The binder covers a surface of Mycobacterium tuberculosis ferredoxin made mostly of loops, where exposed backbone, cysteines and valines lie among charged and aromatic side chains from nearby helices and strands. It is an antibody Fv with a heavy chain (HC) and a light chain (LC). All structures and effects on binding described here are computed, and none has been tested experimentally.

Target sequence: TYVIGSECVDVMDKSCVQECPVDCIYEGARMLYINPDECVDCGACKPACRVEAIYWEGDLPDDQHQHLGDNAAFFHQVLPGRVAPLGSPGGAAAVGPIGVDTPLVAAIPVECP

Starting design: VH: QVQLQESGPGLVKPSETLSLTCTVSGFSFSKSGIHWVRQAPGKGLEWLGVIYGVGTSKYNTPFTSRLTISVDTSKNQFSLKLSSVTAADTAVYYCARNRRGYFDHWGQGTLVTVSS VL: EIVLTQSPDFQSVTPKEKVTITCRASQSIRDELHWYQQKPDQSPKLLIKHANKLESGIPSRFSGSGSGTDFTLTINSLEAEDAATYYCQQNDGLPWTFGQGTKLEIK

Modelled complex:
Amino acid sequence: TYVIGSECVDVMDKSCVQECPVDCIYEGARMLYINPDECVDCGACKPACRVEAIYWEGDLPDDQHQHLGDNAAFFHQVLPGRVAPLGSPGGAAAVGPIGVDTPLVAAIPVECP
Amino acid sequence: QVQLQESGPGLVKPSETLSLTCTVSGFSFSKSGIHWVRQAPGKGLEWLGVIYGVGTSKYNTPFTSRLTISVDTSKNQFSLKLSSVTAADTAVYYCARNRRGYFDHWGQGTLVTVSS
Amino acid sequence: EIVLTQSPDFQSVTPKEKVTITCRASQSIRDELHWYQQKPDQSPKLLIKHANKLESGIPSRFSGSGSGTDFTLTINSLEAEDAATYYCQQNDGLPWTFGQGTKLEIK
């Protein structure tokens, strides 16, 4: 799967969304998330990202490894204010912006260093 | 072990429809895109299009009116149909698996000759 | 459409020599450039991915470099089995495109 890292937090460039052939890039409040169960590893999203926040899972920098699990948690765990996991909705367009983040991303300070 | 194998008729008459099948094994359809690439004799490689296991397809612009790529997940098969063929469509046709923007596995290719 | 132009189209080389093949893109494709080897009557074989990363099982005499618009495939100490046609391919944008190929022959 491809993984969106912390460079996306509070930027949300969204250029990657149009490039995903299976529409598996979902919008939280501060960050975008790739559904690992829907991703087909085509690689089209990575070159589209203006802030270079998207990595193949095997190429994650050391300081980004927590986002592998966290991108997955967005879909597999119950997010704040919801009663069930998102699972695999079959495309971001079908559900629209989710409007909340994982606890990990929500805890990231709003100001960068 | 990832395997792809093309099959279909070797000879097609002009104006008819070229029909090929790519049979795959060793990987999950839901996690892969299958691409079709052709190579005219003595020429380079030409990308034709892609289909993903969910049924989404994209075609190279010159072929959008003539090309259909489809998938039958129950048979592990991908199909290519190219209508209204001419001698210019004579080529070796490959199916290939995409990973991370490159093609990591290719079929052996099948030669299709368009001749009256 | 992104055009990839390879140079040279053809080269006759002696074993153990160093060989350099170039691929130039019509616009920046960052590191989204891959190299393939195709021997006669065979399908292409992936050599280098993302400009400079060697595919598993490929001999270390092959290497890649470059980014943006100018890319190079290098074969250090050419072997007879390396006689083939080499293609570059980009995935920065659809349609995905290939270079026209570089044919290497052994003298």
């Amino acid at each position: 799967t491809y993984v969106i890292g912390s460079e996306c937090v509070d930027v949300m460039d969204k250029s990657c969304v149009q490039e995903c052939p299976v529409d598996c890039i979902y919008e939280g409040a501060r960050m975008l998330y790739i559904n690992p169960d829907e991703c087909v590893d085509c690689g089209a999203c990575k070159p589209a990202c203006r802030v270079e926040a998207i990595y193949w899972e095997g190429d994650l920098p050391d300081d980004q490894h927590q986002h592998l699990g966290d991108n997955a948690a967005f879909f597999h765990q119950v997010l704040p204010g919801r009663v069930a996991p998102l699972g695999s909705p079959g495309g971001a367009a079908a559900v629209g912006p989710i409007g909340v983040d994982t606890p990990l991303v929500a805890a990231i300070p709003v100001e960068c260093p | 072990q990832v395997q792809l194998q093309e099959s279909g008729p070797g000879l097609v008459k002009p104006s008819e429809t070229l029909s090929l099948t790519c049979t795959v094994s060793g990987f999950s359809f839901s996690k892969s895109g299958i691409h079709w690439v052709r190579q005219a004799p003595g020429k380079g490689l030409e990308w034709l299009g892609v289909i993903y296991g969910v049924g989404t397809s994209k075609y190279n612009t010159p072929f959008t009116s003539r090309l259909t790529i489809s998938v039958d997940t129950s048979k592990n098969q991908f199909s290519l149909k190219l209508s209204s063929v001419t001698a210019a469509d004579t080529a070796v046709y490959y199916c290939a698996r995409n990973r991370r923007g490159y093609f990591d596995h290719w079929g052996q290719g099948t030669l299709v000759t368009v001749s009256s | 459409e992104i055009v990839l132009t390879q140079s040279p189209d053809f080269q006759s080389v002696t074993p153990k020599e160093k060989v350099t093949i170039t691929c130039r893109a019509s616009q920046s494709i960052r590191d989204e450039l891959h190299w393939y080897q195709q021997k006669p009557d065979q399908s292409p074989k992936l050599l280098i991915k993302h400009a400079n990363k060697l595919e598993s099982g490929i001999p270390s005499r092959f290497s890649g470099s470059g980014s943006g618009t100018d890319f190079t495939l290098t074969i250090n100490s050419l072997e007879a089995e390396d006689a083939a046609t080499y293609y570059c391919q980009q995935n920065d944008g659809l349609p995905w495109t290939f270079g026209q190929g570089t044919k290497l022959e052994i003298k």

Numbering is sequential along each chain, not by an antibody scheme. Binder residues carry HC or LC, and residues without a prefix belong to the target.

In the starting design, the backbones of HC Arg100 and HC Gly101 in CDR-H3 hydrogen-bond to those of Asp41 and Cys42. HC Tyr52 rests against Pro21, Val40 and Cys42, while LC Asp31 and LC Glu32 in CDR-L1 form salt bridges with Lys46. Each variant is made from, and compared with, the best design so far, called the incumbent.

Due to HC Lys31→Ile, HC Ser32→Met and HC Arg99→Met, the predicted interaction is undermined. In the incumbent, HC Lys31 hydrogen-bonds to the backbone of Pro36 and Cys39, which an isoleucine side chain cannot do, and the other edited residues only graze the target. The variant has no reliable pose, so the cause is uncertain.

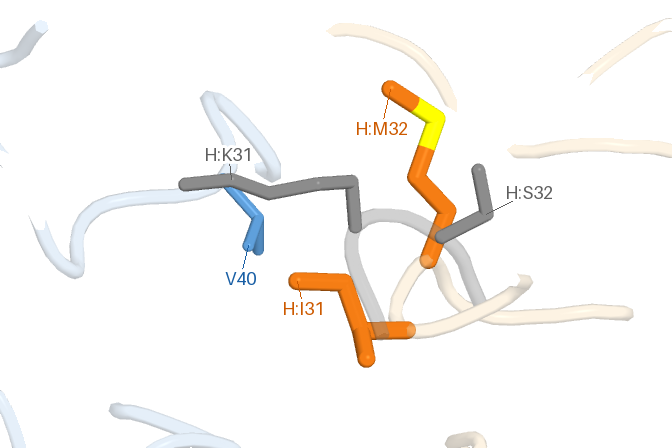
HC Lys31→Ile and HC Ser32→Met near Val40, with the old binder laid onto the new pose, old side chains gray, new ones orange and target residues blue. Only one of the repeated predictions is pictured each time, with dashes for its possible hydrogen bonds; only those that persist from model to model count as bonds in the text.

Computed against the incumbent, the combination of HC Val54→Ser, HC Lys58→Arg, HC Arg100→Glu and LC Glu32→Ser is strongly negative for binding. The edits reverse the charge that pairs with Asp59 and remove a carboxylate that pairs with Lys46. Either could matter, but the variant cannot be placed with confidence.

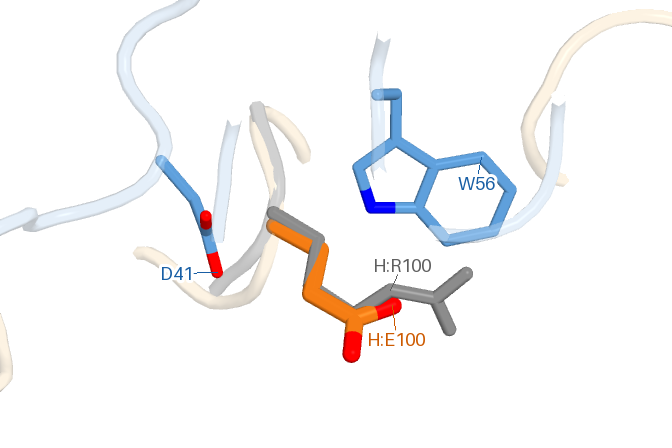
HC Arg100→Glu near Asp41 and Trp56, with the old binder laid onto the new pose.

Following HC Lys31→Met, HC Tyr52→Trp, HC Thr56→Val and LC His50→Trp, the antibody is expected to bind much more weakly. Methionine lacks the hydrogen-bonding amine of HC Lys31, and tryptophan may be too large for the place HC Tyr52 occupies. No dependable pose is available to check either idea.

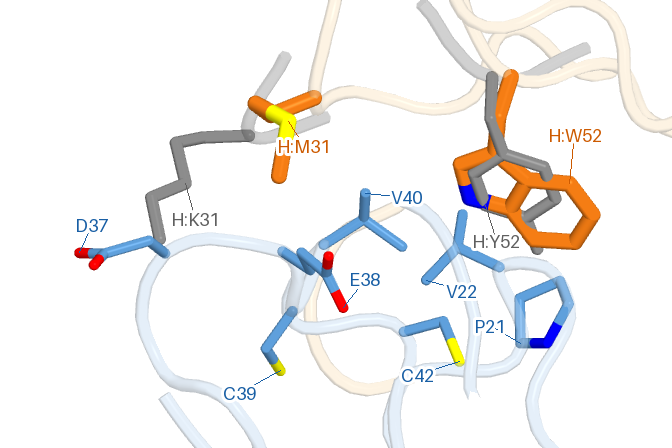
HC Lys31→Met and HC Tyr52→Trp with Pro21, Val22, Cys39, Val40 and Cys42.

In the presence of LC Asp92→Phe, modeled binding appears enhanced. The CDR-L3 aspartate only brushes Pro47, whereas phenylalanine packs against this helical residue, probably because an aromatic face suits the nonpolar proline ring better than a carboxylate does. Elsewhere, HC Val54 settles on Val22 and HC Arg99 pairs with Asp41, although HC Arg100 loses its salt bridge to Asp59 and LC Arg30 its packing on Pro47. This variant becomes the incumbent.

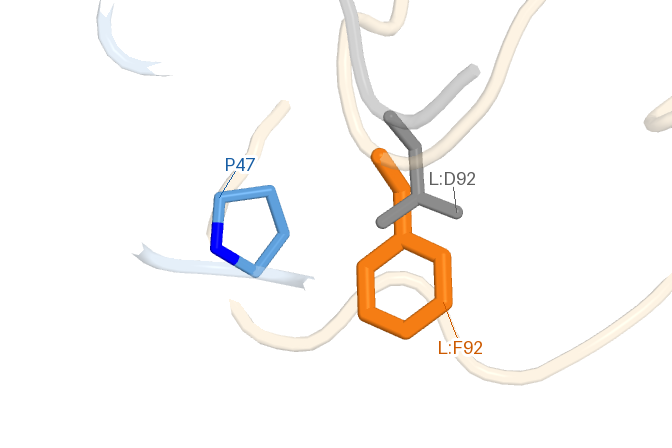
LC Asp92→Phe beside Pro47.

With HC Gly33→Asn, LC Glu55→Gln and LC Leu94→Phe, predicted binding improves. Where glycine makes no stable contact, the CDR-H1 asparagine hydrogen-bonds to the Val40 backbone and packs against Val40 and Cys42, taking over that packing from HC Tyr52. LC Phe94 lightly touches Glu19 and Ala44, and LC Gln55 stays clear of the target. HC Lys58 gains a salt bridge to Glu19, and HC Arg100 regains Asp59. The edits are carried forward together, their contributions unresolved by this comparison.

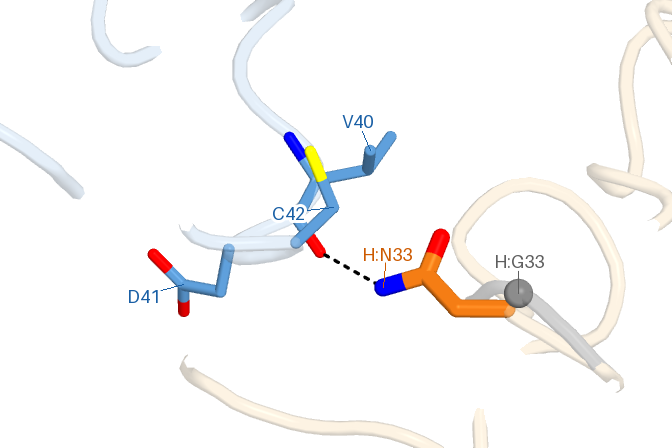
HC Gly33→Asn with Val40, Asp41 and Cys42.

Modeling suggests that, upon HC Ser57→Thr, LC Glu32→Asp and LC His50→Glu, the binder loses affinity. The shorter LC Asp32 keeps the Lys46 salt bridge but no longer lies against Pro47. LC Glu50 brings a like charge near Asp59, which also gains LC Lys53 as a partner, and HC Thr57 makes no lasting contact. Hydrogen bonds from HC Asn98 to the Cys42 backbone and from LC Arg30 to the Pro47 backbone disappear, which may contribute.

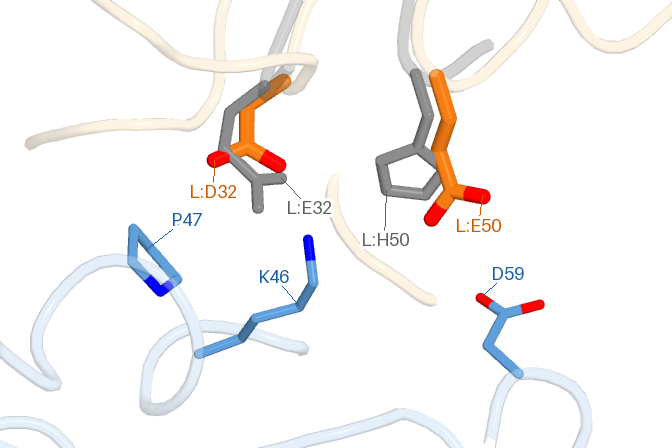
LC Glu32→Asp and LC His50→Glu with Lys46, Pro47 and Asp59.

Due to HC Arg100→Glu alone, the modeled interaction is weakened. Glutamate preserves the backbone hydrogen bond to Asp41 and the contact with Trp56, but gives up Tyr2 and faces Asp59 with a like charge in place of a salt bridge. This site appears to prefer a long, positive side chain that can lie across the aromatic rings and reach the acid.

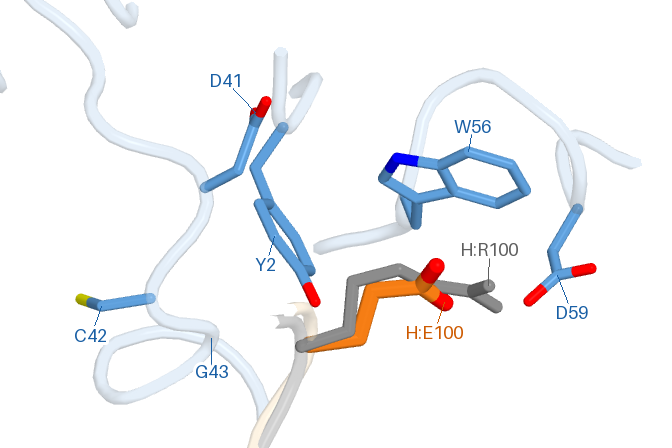
HC Arg100→Glu with Tyr2, Asp41, Trp56 and Asp59.

For HC Asn33→Gly, HC Ser57→Thr, HC Arg99→Gly and LC Glu32→Ser, the computed outcome is negative for binding. The smaller residues forfeit the hold of HC Asn33 on Val40 and Cys42, the salt bridge from HC Arg99 to Asp41, and that from LC Glu32 to Lys46. The backbone bond between HC Arg100 and Asp41 also goes, and no single loss can be blamed.

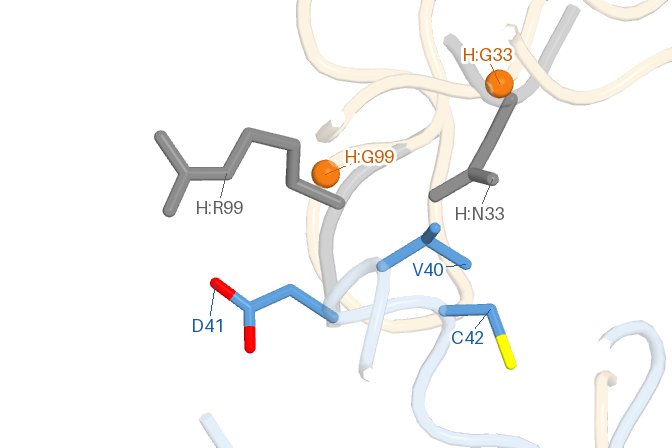
HC Asn33→Gly and HC Arg99→Gly with Val40, Asp41 and Cys42.

Following HC Asn33→Leu, HC Thr56→Ala, LC Asp31→Glu and LC Glu32→Tyr, the antibody is predicted to bind more weakly. HC Leu33 packs against Pro21, Val40 and Cys42 but loses the bond to the Val40 backbone, and HC Ala56 loses the threonine's bond to the Pro21 backbone. LC Glu31 still pairs with Lys46, while LC Tyr32 replaces a salt bridge to that lysine with a hydrogen bond and packing. Added nonpolar contact seemingly fails to repay the polar losses.

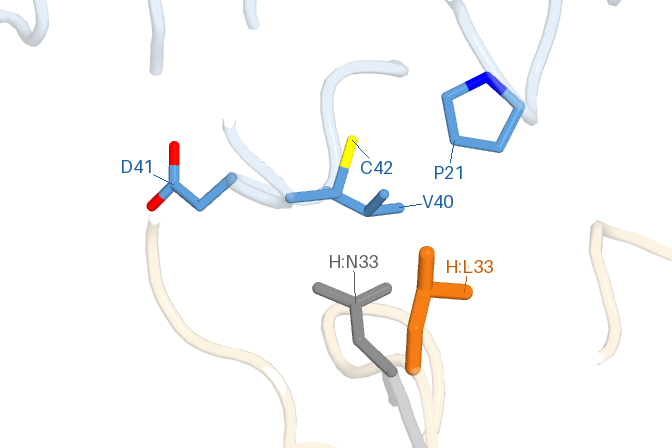
HC Asn33→Leu with Pro21, Val40, Asp41 and Cys42.

In the presence of LC His50→Glu alone, computed binding appears unaffected. The CDR-L2 histidine has no stable contact, whereas glutamate sits close to Asp59. The expected repulsion may be offset by a new salt bridge between LC Lys53 and the same aspartate. The incumbent stays.

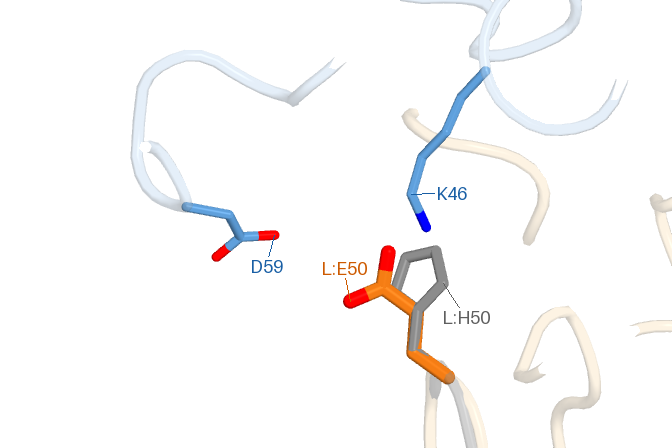
LC His50→Glu with Lys46 and Asp59.

With HC Ser57→Thr, HC Phe103→Ile and LC Glu32→Asp, predicted binding holds steady. Neither HC position engages the target before or after. LC Asp32 again gives up Pro47 and keeps Lys46, suggesting that charge matters more than length here. The edits are not retained.

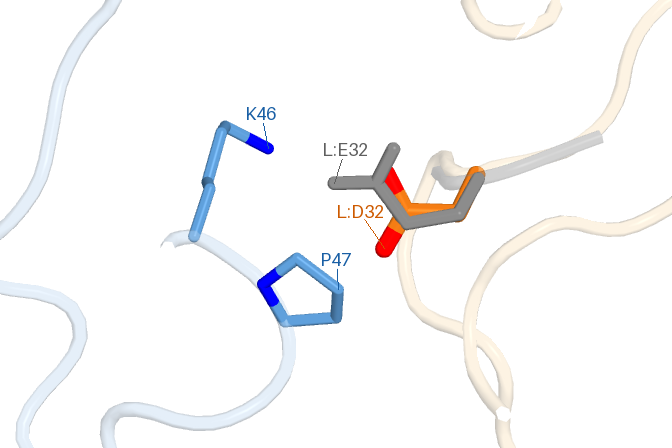
LC Glu32→Asp with Lys46 and Pro47.

Modeling suggests that, upon HC Asn33→Gly alone, the binder loses affinity. The reversion removes the hydrogen bond to the Val40 backbone and the packing on Val40 and Cys42. HC Asn98 also loses its bond to Cys42, and HC Arg99 its salt bridge to Asp41. This isolates a contribution from the asparagine, which may both grip the target loop and steady neighboring CDR-H3 contacts.

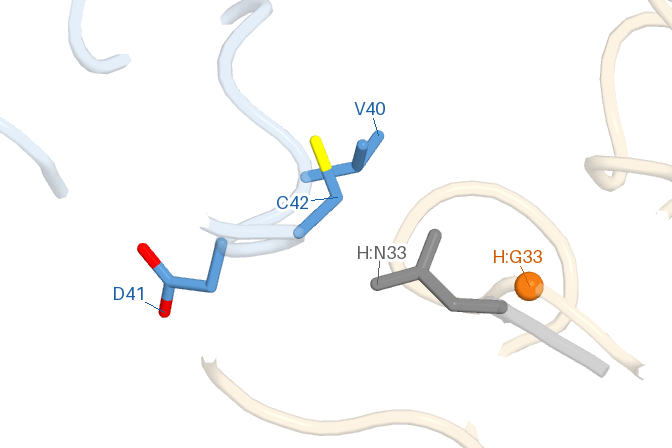
HC Asn33→Gly with Val40, Asp41 and Cys42.

Due to HC Gly53→Ser, LC Asp31→Lys and LC Glu32→Asp, the predicted interaction is severely undermined. LC Lys31 has no stable contact and LC Asp32 merely grazes Pro47, leaving Lys46 without its CDR-L1 salt bridges. HC Ser53, like the glycine, does not engage the target. A positive charge introduced opposite Lys46 is the likeliest cause, although that edit is not isolated.

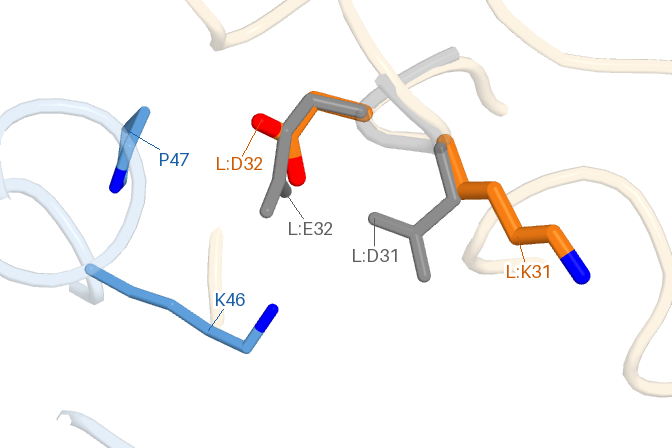
LC Asp31→Lys and LC Glu32→Asp with Lys46 and Pro47.

Computed against the incumbent, the set HC Tyr52→Val, HC Arg100→Met, HC Gly101→Trp and LC Asp31→His is strongly negative for binding. It removes a ring from Pro21 and charged partners from Asp59 and Lys46, and adds bulk where the glycine backbone meets Cys42. Crowding is plausible, but no trustworthy pose emerges to show it.

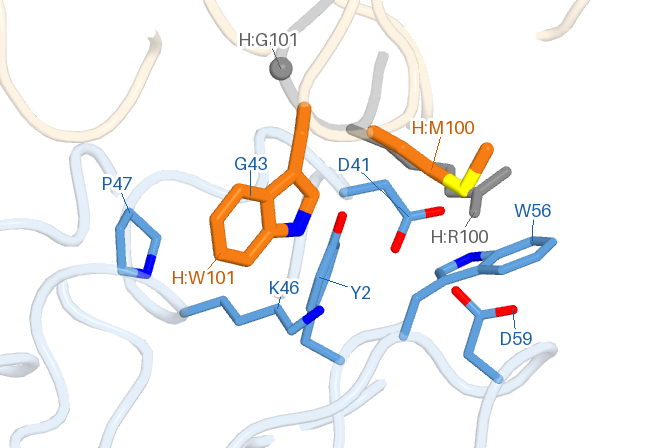
HC Arg100→Met and HC Gly101→Trp with Tyr2, Asp41, Gly43, Lys46, Trp56 and Asp59.

Following HC Thr56→Met, HC Arg100→Gln and HC Gly101→Phe, the antibody is expected to bind far more weakly. Methionine lacks a hydroxyl for the Pro21 backbone, glutamine lacks a charge for Asp59, and phenylalanine may block the close approach of CDR-H3 to Cys42. These are inferences from the incumbent, since the variant's placement is uncertain.

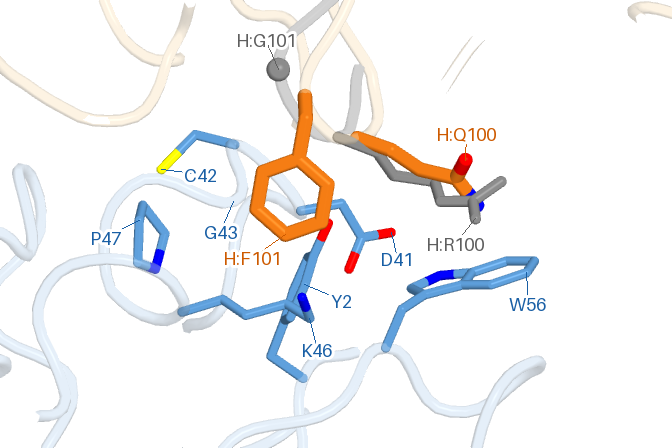
HC Arg100→Gln and HC Gly101→Phe with Tyr2, Asp41, Cys42, Lys46 and Trp56.

In the presence of HC Gly53→Ser, HC Phe103→Ile, LC Glu32→Asp and LC His50→Glu, modeled binding appears slightly enhanced. Neither edited HC residue engages the target. LC Asp32 keeps Lys46, LC Glu50 lies near Asp59 as LC Lys53 pairs with it, and HC Tyr52 regains Cys42. The same changes occur in variants that fare no better than the incumbent, so the contacts do not explain the small gain. All four edits are carried forward.

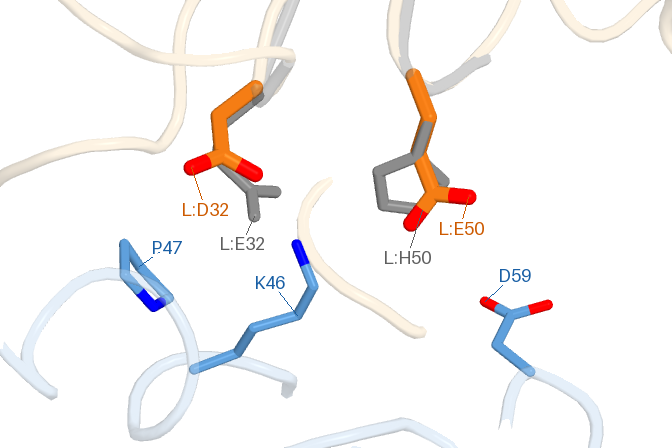
LC Glu32→Asp and LC His50→Glu with Lys46, Pro47 and Asp59.

With HC Asn33→Gly, HC Val54→Thr and HC Arg100→Glu, predicted binding weakens sharply. The glycine and glutamate edits are each unfavorable alone, and threonine adds a polar group where valine rests on Val22. The losses may compound, though no reliable pose shows the new contacts.

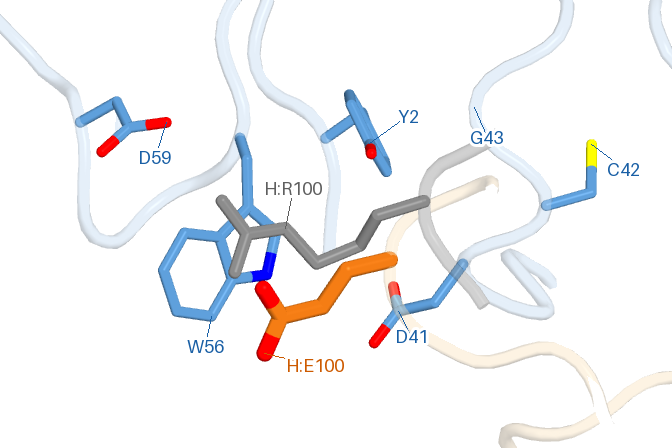
HC Arg100→Glu with Tyr2, Asp41, Trp56 and Asp59.

Modeling suggests that, upon HC Arg99→Gly, the binder loses a little affinity. The salt bridge to Asp41 gives way to glancing contact with Asp41 and Cys42. HC Lys31 also loses its bond to Cys39, and HC Asn33 and HC Tyr52 their packing on Cys42. The arginine seems a modest contributor and is kept.

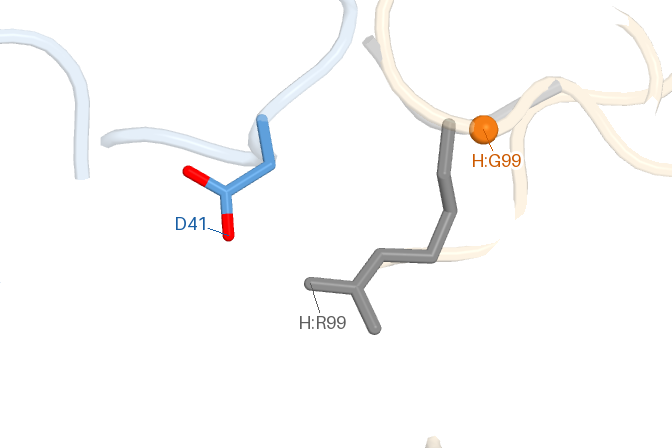
HC Arg99→Gly beside Asp41.

The best design overall carries HC Gly33→Asn, HC Gly53→Ser, HC Phe103→Ile, LC Glu32→Asp, LC His50→Glu, LC Glu55→Gln, LC Asp92→Phe and LC Leu94→Phe. It is predicted to bind far better than the starting design, and its interface is modeled with moderate confidence.

Final design: VH: QVQLQESGPGLVKPSETLSLTCTVSGFSFSKSNIHWVRQAPGKGLEWLGVIYSVGTSKYNTPFTSRLTISVDTSKNQFSLKLSSVTAADTAVYYCARNRRGYIDHWGQGTLVTVSS VL: EIVLTQSPDFQSVTPKEKVTITCRASQSIRDDLHWYQQKPDQSPKLLIKEANKLQSGIPSRFSGSGSGTDFTLTINSLEAEDAATYYCQQNFGFPWTFGQGTKLEIK

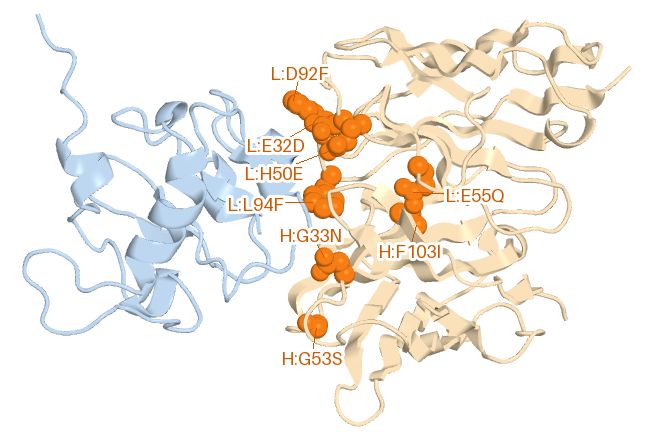
The whole final complex, with the target pale blue, the binder pale orange and side chains that differ from the start as orange spheres.

The predictions favor a binder that hydrogen-bonds to the exposed backbone from Cys39 to Cys42, using asparagine at HC 33, the polar side chains of HC Lys31 and HC Asn98, and the backbone of HC Arg100 and HC Gly101. Around this center they favor an aromatic ring at LC 92 against Pro47, and the best design keeps HC Tyr52 on Pro21 and HC Val54 on Val22. They also favor matched charges: arginine at HC 100 for Asp59 and the rings of Tyr2 and Trp56, acids at LC 31 and LC 32 for Lys46, and, more modestly, arginine at HC 99 for Asp41. Either aspartate or glutamate can serve at LC 32.

The clearest things to avoid, judging by the modeled single edits, are an acid at HC 100 and the loss of the side chain at HC 33. A positive charge at LC 31, a bulky residue at HC 101, a nonpolar residue at HC 31 and the replacement of HC Tyr52 also look unfavorable, although that evidence comes only from combined edits.